The binder covers a largely nonpolar stretch of helices and loops on a head-tail connector protein from Sphingomonas, with acidic side chains around its edges. It is an 88-residue minibinder that lays its first and third helices against this surface. Every structure and every effect on binding described here is computed rather than measured.

Target sequence: MTELVALSDIKNDLGLDPGATDQDARIKRLIKAARRSVEKRIGYSVVGDEPTIPVDDIDVVRQAICLIVATWFALPEGVSVDGRAGSAELPLGVSWLLDPVAKWAED

Starting binder: SEYKKIMRKILSDLTKKYFRIVRLGRSKDEKVSEKDLEEAIEALQNYLKKVKEYFEKKGDKDLAEQVEKLSEFVDEIFKFILERYRKR

Predicted structure:
Amino acid sequence: MTELVALSDIKNDLGLDPGATDQDARIKRLIKAARRSVEKRIGYSVVGDEPTIPVDDIDVVRQAICLIVATWFALPEGVSVDGRAGSAELPLGVSWLLDPVAKWAED
Amino acid sequence: SEYKKIMRKILSDLTKKYFRIVRLGRSKDEKVSEKDLEEAIEALQNYLKKVKEYFEKKGDKDLAEQVEKLSEFVDEIFKFILERYRKR
């Protein structure tokens, strides 16, 4: 299964050396967590054989995943999505930014 | 709808400005100065002020409060980014 946001794109956006792999496992976990949180919030799937996200919303969702990953990555390295109470909640309070592309907002 | 377009624009602008800050803060390029990083941070902070003011003028106190909470959270992250930059 291929993530909507590629590891290499995130590394480039974060200014990390493509050959430096010391953060790869962490970033991969953050990408997965961000994608799952966004999917849960908007009610669409964005990966897999038959993603349900409207085509016109893919770029917005990609951007939201990138923002969430960048936010989590900027936190102290001892802090993880799984290690905090309420970590399933988006850390920026950005959930309100996703409401316009949520399935229930498309009516 | 107009609301949907506005929220999409805010997300796009915020994402671009945020990645610029993170990238500058982790850059090892000697051409990047602390002033460049501080200016990028200030631009994002000013952007969030304008977004908050926009929702206040629209009478949407709940969204204005959400923007303020986001601004406070981002300010804490920027402290970490600046401290890491200064230690390199």
């Amino acid at each position: 299964m291929t993530e909507l946001v590629a590891l290499s794109d995130i590394k480039n956006d974060l200014g990390l050396d493509p050959g430096a792999t010391d953060q790869d496992a962490r970033i991969k976990r953050l990408i997965k967590a961000a994608r799952r949180s966004v999917e849960k919030r908007i009610g669409y799937s964005v990966v897999g054989d038959e993603p349900t996200i409207p085509v016109d919303d893919i770029d917005v969702v990609r951007q939201a995943i990138c923002l969430i990953v960048a936010t989590w990555f900027a936190l102290p390295e001892g802090v993880s999505v799984d290690g905090r109470a309420g970590s399933a909640e988006l850390p920026l309070g950005v959930s309100w930014l996703l409401d316009p592309v949520a399935k229930w907002a498309e009516d | 709808s107009e609301y949907k377009k506005i929220m999409r624009k805010i997300l796009s602008d915020l994402t671009k400005k945020y990645f610029r800050i993170v990238r500058l803060g982790r850059s090892k390029d000697e051409k990047v100065s602390e002033k460049d990083l501080e200016e990028a941070i200030e631009a994002l902070q000013n952007y969030l002020k304008k977004v908050k003011e926009y929702f206040e003028k629209k009478g949407d106190k709940d969204l204005a409060e959400q923007v303020e909470k986001l601004s406070e959270f981002v300010d804490e992250i920027f402290k970490f980014i600046l401290e890491r930059y200064r230690k390199r």

Each variant is made from the incumbent, the best design up to that point, and compared with it. Substitutions are always in the binder, and they carry forward only when their variant becomes the incumbent.

L14E and F73H together make the modelled interaction far weaker. In the starting design, binder L14 on helix 1 rests against target L67, and binder F73 on helix 3 covers target T71 and L92. The variant cannot be placed reliably on the target, so its contacts are unknown. A carboxylate facing leucine and a more polar ring on helix 3 could both be costly, but their effects cannot be separated.

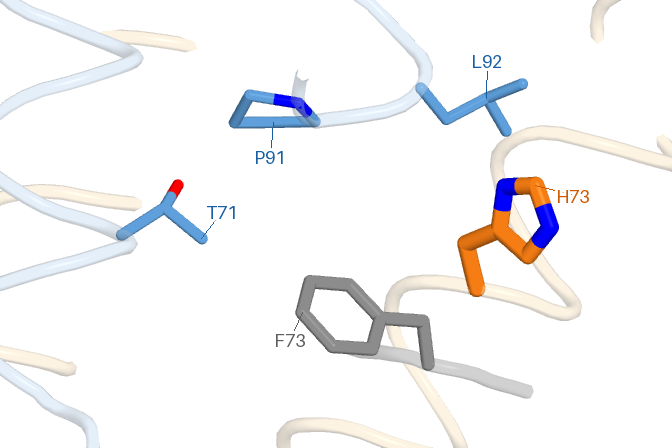
F73H beside target T71, P91 and L92, with the old side chain in gray, the new one in orange and target residues in blue. Here and below, any dashes link polar atoms that lie close in one sampled model; some don't hold up in repeat predictions, and the text doesn't count them.

With K4Y, the modelled interaction gets weaker. The lysine, near the start of helix 1, only grazes target D57, P100 and V101. Tyrosine lies against P100 and V101 and hydrogen-bonds to D57 and the backbone of target D56. Further along, binder S12 gains a backbone hydrogen bond to target Q63, while binder T15 loses target L67. Giving up a positive charge near the aspartates may outweigh the new contacts.

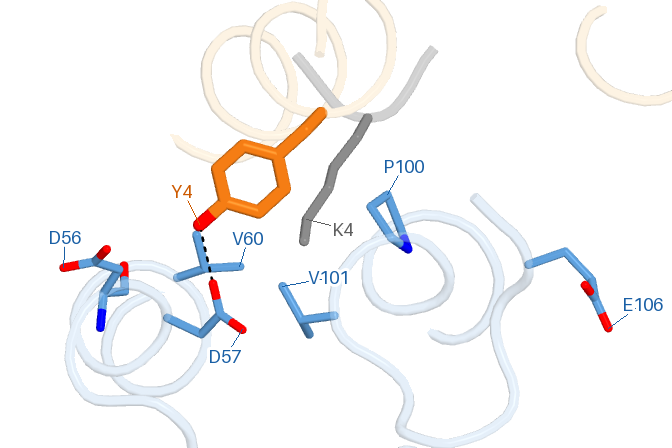
K4Y with target D56, D57, P100 and V101.

R8S leaves the modelled interaction about where it was. The arginine on helix 1 forms a salt bridge with target D57 and leans on target V60, which serine scarcely reaches. Meanwhile, binder R84 picks up a hydrogen bond to the backbone of target A74. Either that compensates, or the salt bridge is worth little, as is common for ion pairs open to water.

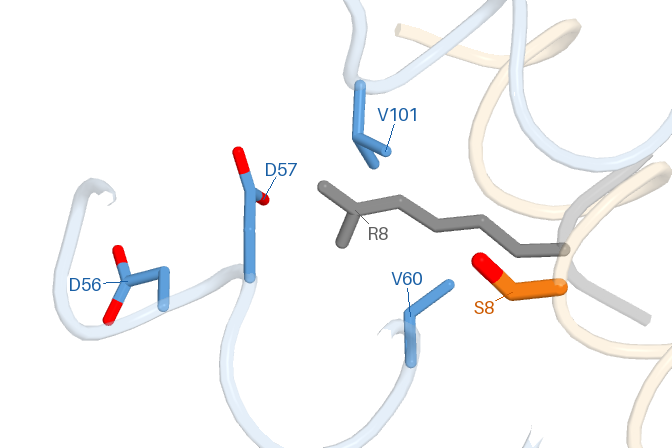
R8S near target D56, D57 and V60.

The more conservative R8K also makes no appreciable difference to the modelled interaction. Lysine keeps the charge and the contact with target V60 but lacks the bridge to target D57. Taken with the serine result, this suggests that the bridge from position 8 is dispensable.

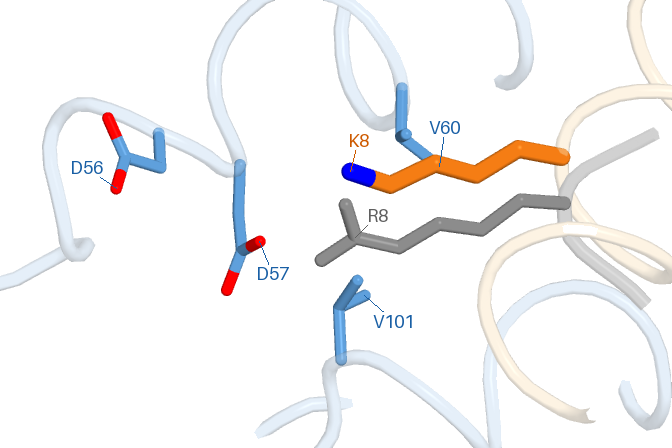
R8K alongside target D57, V60 and V101.

Combining L11R with F80Y weakens the modelled interaction drastically. Binder L11 sits among target V60, A64, L67 and L97, while binder F80 on helix 3 meets target P76. No dependable arrangement of the complex emerges for the variant. Forcing a long, charged side chain into a hydrophobic cluster is the likelier cause, although the added hydroxyl at position 80 is not tested alone.

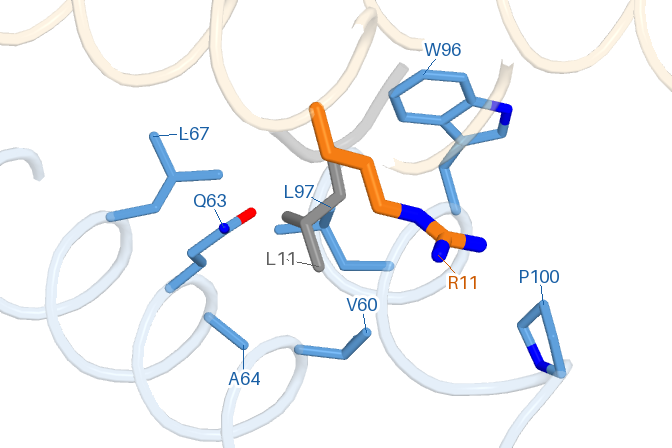
L11R among target V60, A64, L67 and L97.

I81V strengthens the modelled interaction, and this variant becomes the incumbent. Late in helix 3, isoleucine and valine both touch target A74, so trimming a methyl group leaves the partner unchanged. On helix 1, binder R23 gains a hydrogen bond to the backbone of target N12. The smaller side chain may let the binder settle differently, but the local contacts do not explain the gain.

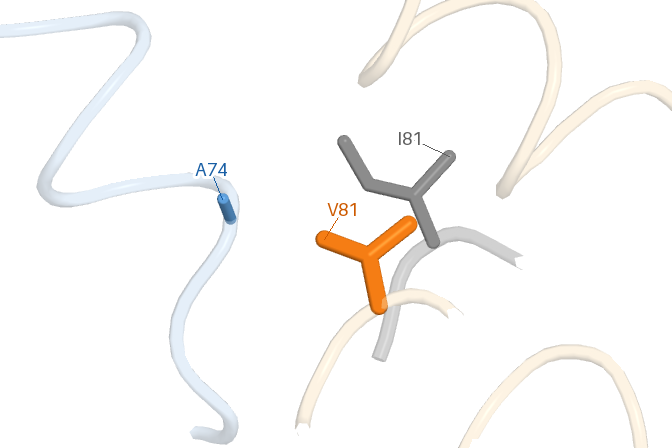
I81V next to target A74.

When K4L and V81A are made together, the modelled interaction becomes much weaker. In the incumbent, binder K4 forms a salt bridge with target D57 and contacts target P100; leucine merely brushes P100 and its neighbor V101. Alanine at 81 no longer keeps a steady hold on target A74. Contacts thus loosen at both ends of the interface, and either loss could matter, despite new contacts from binder M7 to target L97 and binder R23 to target D13.

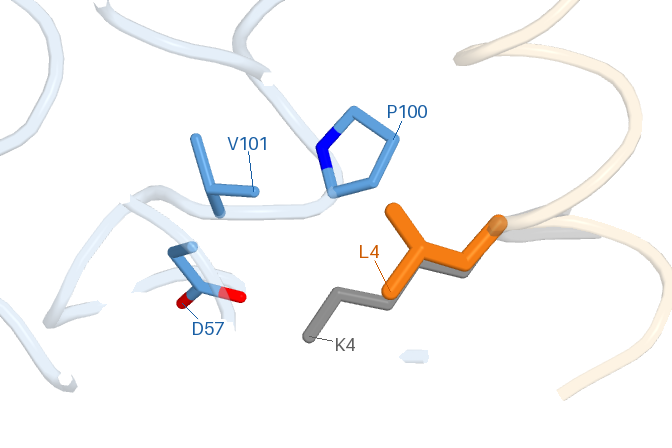
K4L with target D57, P100 and V101.

The pair R8K and Y18H has essentially no effect on the modelled interaction. Lysine stays on target V60 but drops the hydrogen bond that arginine makes, in this incumbent, to the backbone of target D56. In the middle of helix 1, binder Y18 lies over target L67 and T71, and histidine keeps both while adding target A70. A smaller aromatic ring appears adequate there.

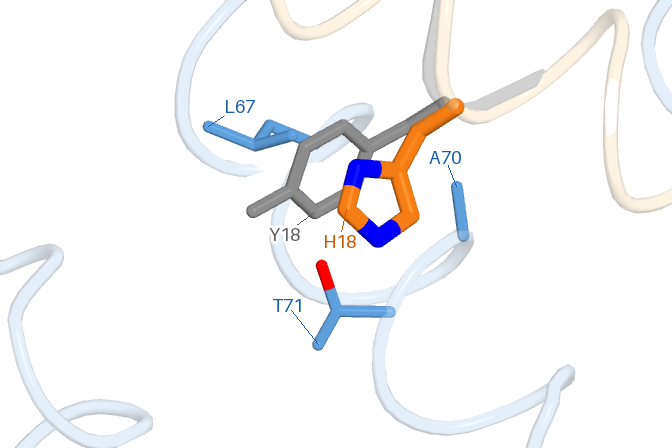
Y18H facing target L67, A70 and T71.

After S12Q, the modelled interaction is much the same. Serine on helix 1 hardly reaches target Q63, whereas the longer glutamine rests against it. A close approach between the like charges of binder R26 and target R26 also disappears, as it does in the preceding variant. Neither change seems to count for much.

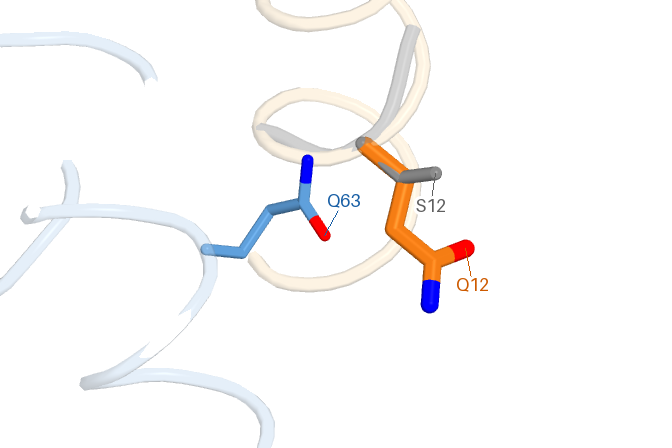
S12Q beside target Q63.

L63A with V67A neither strengthens nor weakens the modelled interaction noticeably. Both helix 3 residues originally lie against target W96. Alanine at 63 still contacts the indole, but alanine at 67 only skims it; binder V22 also loses target A74, and binder L70 loses target G93. Bulk on this side of the tryptophan apparently contributes little, though it could still matter to the binder's own fold.

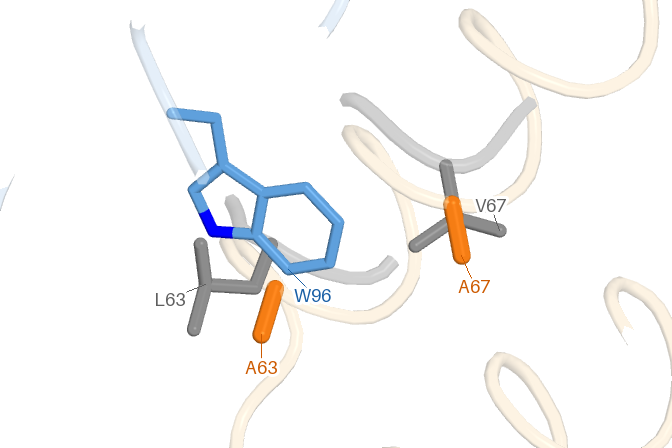
L63A and V67A around target W96.

Y18D, on its own, leaves the modelled interaction far weaker. The tyrosine ring covers target L67 and T71, and with aspartate in its place the binder has no trustworthy docked position. Since histidine is tolerated, the likely trouble is the exchange of a broad ring for a short, charged group that would have to shed water against a mostly nonpolar helix face.

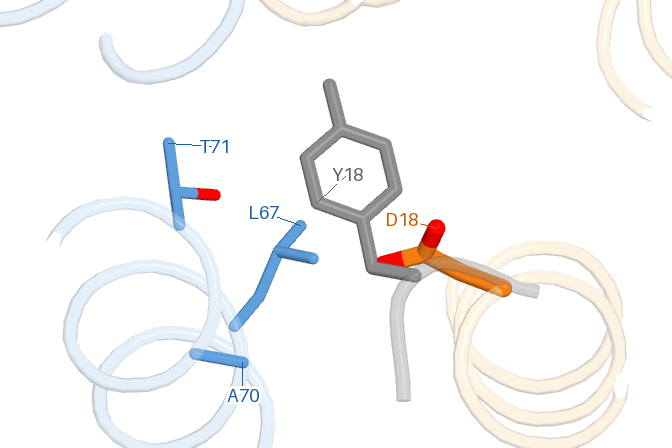
Y18D with target L67, A70 and T71.

The modelled interaction holds steady with I77V. Both side chains reach target L75 from helix 3, and the only contact lost is a distant one, between binder T15 and target C66. This position seems able to spare a methyl group, but the incumbent keeps its isoleucine.

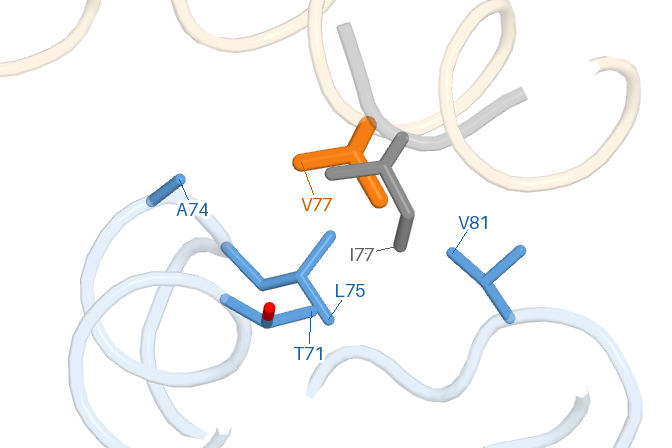
I77V near target T71, A74, L75 and V81.

M7R together with I10L gives a weaker modelled interaction. On helix 1, arginine retains methionine's contacts with target W96 and P100, without forming a salt bridge to nearby target D99. Leucine at binder position 10 keeps target L97 and adds W96. Binder I77 gains target T71, but binder Y3, L11 and V22 lose target P100, L67 and A74, respectively. That pattern suggests a less favorable seating of helix 1, for which either substitution could be responsible.

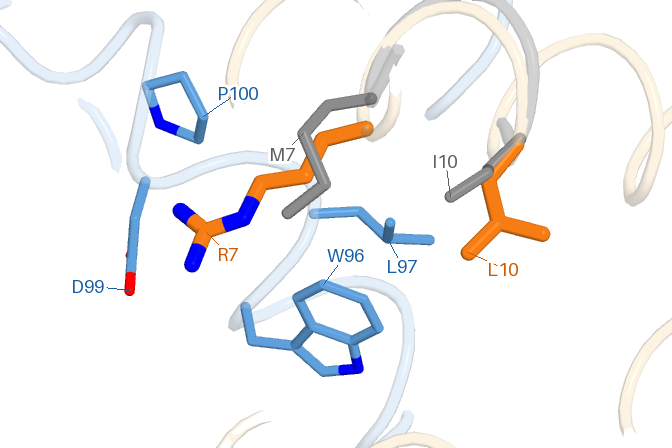
M7R and I10L against target W96, L97, D99 and P100.

Pairing R8K with F19Y produces no real change in the modelled interaction. Lysine remains on target V60 and trades the backbone hydrogen bond with target D56 for a salt bridge with target D59. Binder F19 nestles among the target's I10, D13, L14, C66 and A70; tyrosine keeps all but I10 and hydrogen-bonds to the C66 backbone. The site appears to accept a hydroxyl that finds a partner, without any evident reward.

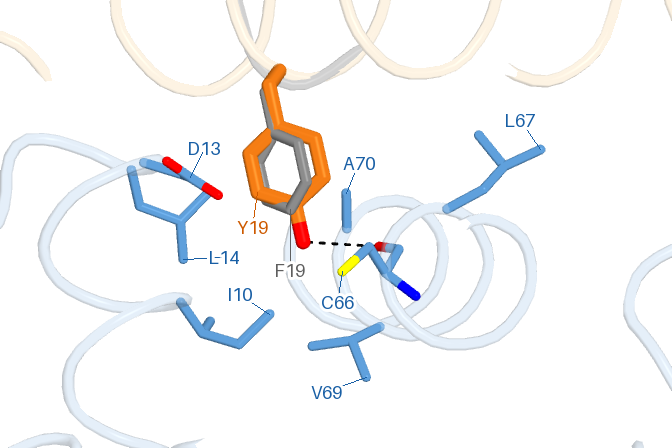
F19Y among target I10, D13, L14, C66 and A70.

With Y18F the modelled interaction gets stronger, and the substitution joins I81V in the incumbent. Phenylalanine preserves tyrosine's contacts with target L67 and T71 and extends to target A70 and A74. Binder I77 also gains T71, while binder T15 loses target C66 and binder V22 loses A74. Removing the hydroxyl probably lets the ring sit more snugly, with less cost in lost hydration. That fits the other variants here, in which polar rings are serviceable and aspartate fares badly.

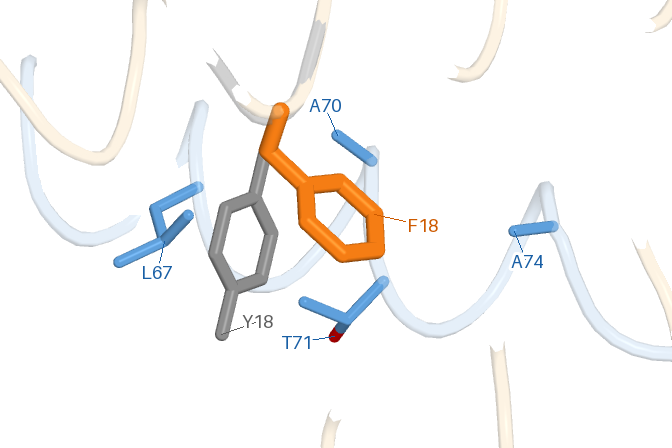
Y18F over target L67, A70, T71 and A74.

T15V and E30P leave the modelled interaction roughly unchanged. Threonine on helix 1 makes only glancing contact with target Q63 and L67, and the similarly shaped but nonpolar valine engages both more fully. Binder position 30 is in a loop and has no persistent target contact as either glutamate or proline. Binder F55 on helix 2 loses target W96, which might offset any local benefit.

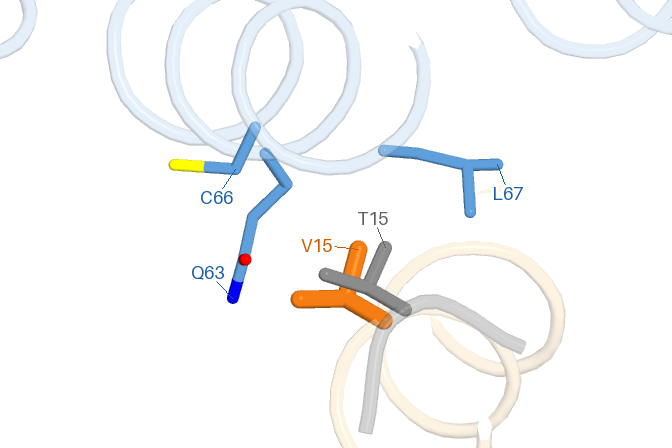
T15V beside target Q63, C66 and L67.

V22W makes the modelled interaction much weaker. Valine, toward the end of helix 1, touches the target's L14. Tryptophan keeps that contact, hydrogen-bonds to the same residue's backbone and spreads onto the target's F73 and A74. However, binder F18 loses A74 and binder R26 loses target F73. The large indole seems to win its contacts by crowding out neighbors that were already well placed.

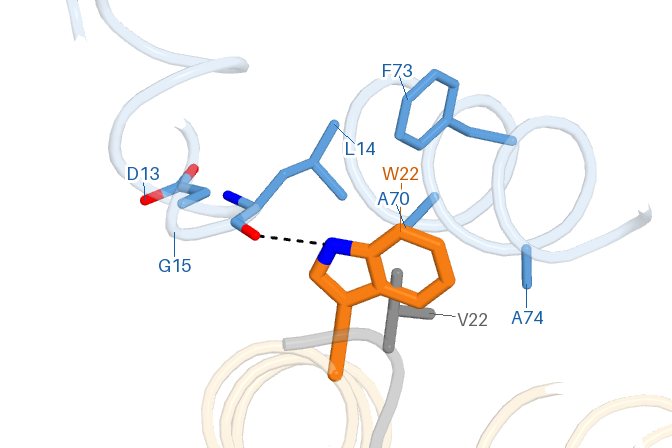
V22W with target L14, F73 and A74.

M7K combined with I10V yields a stronger modelled interaction, and both pass into the incumbent. Lysine lies along target W96 and P100 as methionine does, and adds a salt bridge with target D99. Valine holds target L97 and also meets W96. Binder R8 gains target P100 and binder L14 gains target L67, although the links from binder K4 to target D57 and from R8 to the target D56 backbone disappear. The D99 bridge, absent in the arginine variant, is an attractive explanation, but position 10 also differs between the two, so the credit belongs to the pair.

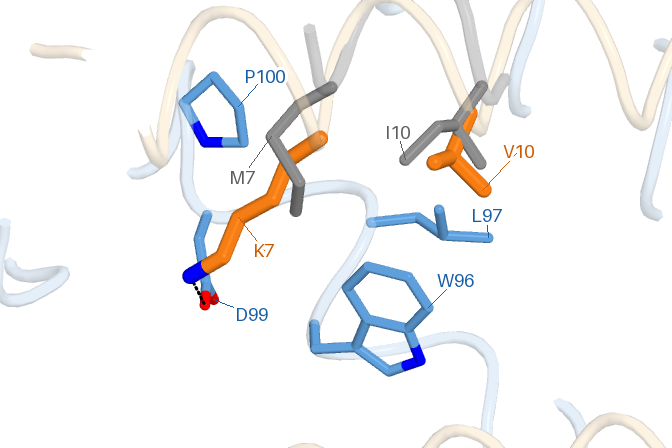
M7K and I10V against target W96, L97, D99 and P100.

L70Y weakens the modelled interaction. Leucine and tyrosine both contact target G93 from helix 3, so the larger ring finds no new partner. Binder K7 gains a hydrogen bond to the backbone of target W96 but lies less closely against target D99, while binder R8 loses target P100 and binder L14 loses target L67. Extra bulk against the glycine may be disturbing the fit of the neighboring helix.

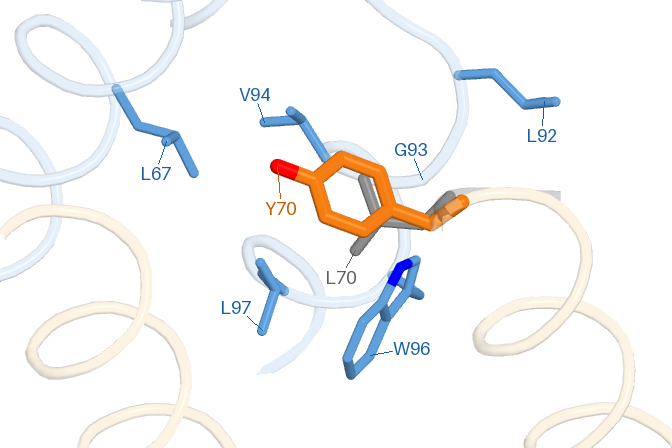
L70Y near target L67, G93, W96 and L97.

The best design overall carries M7K, I10V, Y18F and I81V. Its complex is predicted with confidence, and its modelled interaction is far stronger than that of the starting design.

Final binder: SEYKKIKRKVLSDLTKKFFRIVRLGRSKDEKVSEKDLEEAIEALQNYLKKVKEYFEKKGDKDLAEQVEKLSEFVDEIFKFVLERYRKR

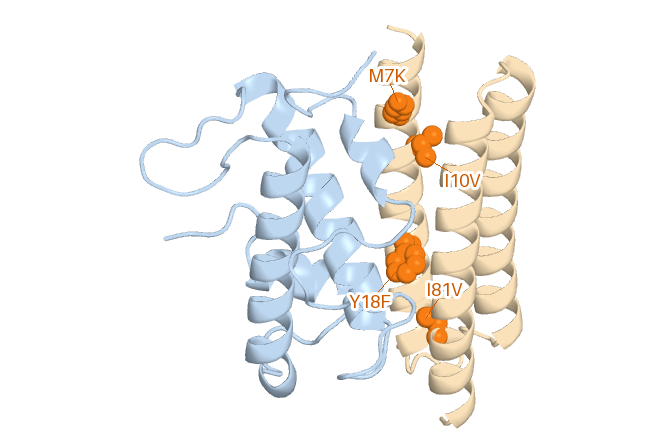
The whole final complex, with the target in pale blue, the binder in pale orange and the side chains that differ from the start as orange spheres.

The predictions favor a binder that presents a nonpolar stripe along helix 1. Binder L11 sits among target V60, A64 and L97, binder L14 meets target L67, and binder F18 covers the target helix from L67 to A74. Phenylalanine is the best residue tried at 18, while either phenylalanine or tyrosine serves at 19. At the acidic rim, the favored arrangement keeps lysine at binder position 4 and pairs lysine at 7, facing target D99, with valine at 10. Helix 3 completes the interface with binder L70, F73, I77 and F80, and valine is preferred at 81, although it is not among the final design's steady contacts.

Binder positions 8, 12, 15, 63, 67 and 77 tolerate the substitutions tried. What the predictions disfavor is charge in the nonpolar stripe, clearly at 18 and probably at 11 and 14, along with bulky aromatics in place of binder K4, V22 or L70. On this surface, a side chain that fits without displacing its neighbors is expected to do better than one that simply touches more of the target.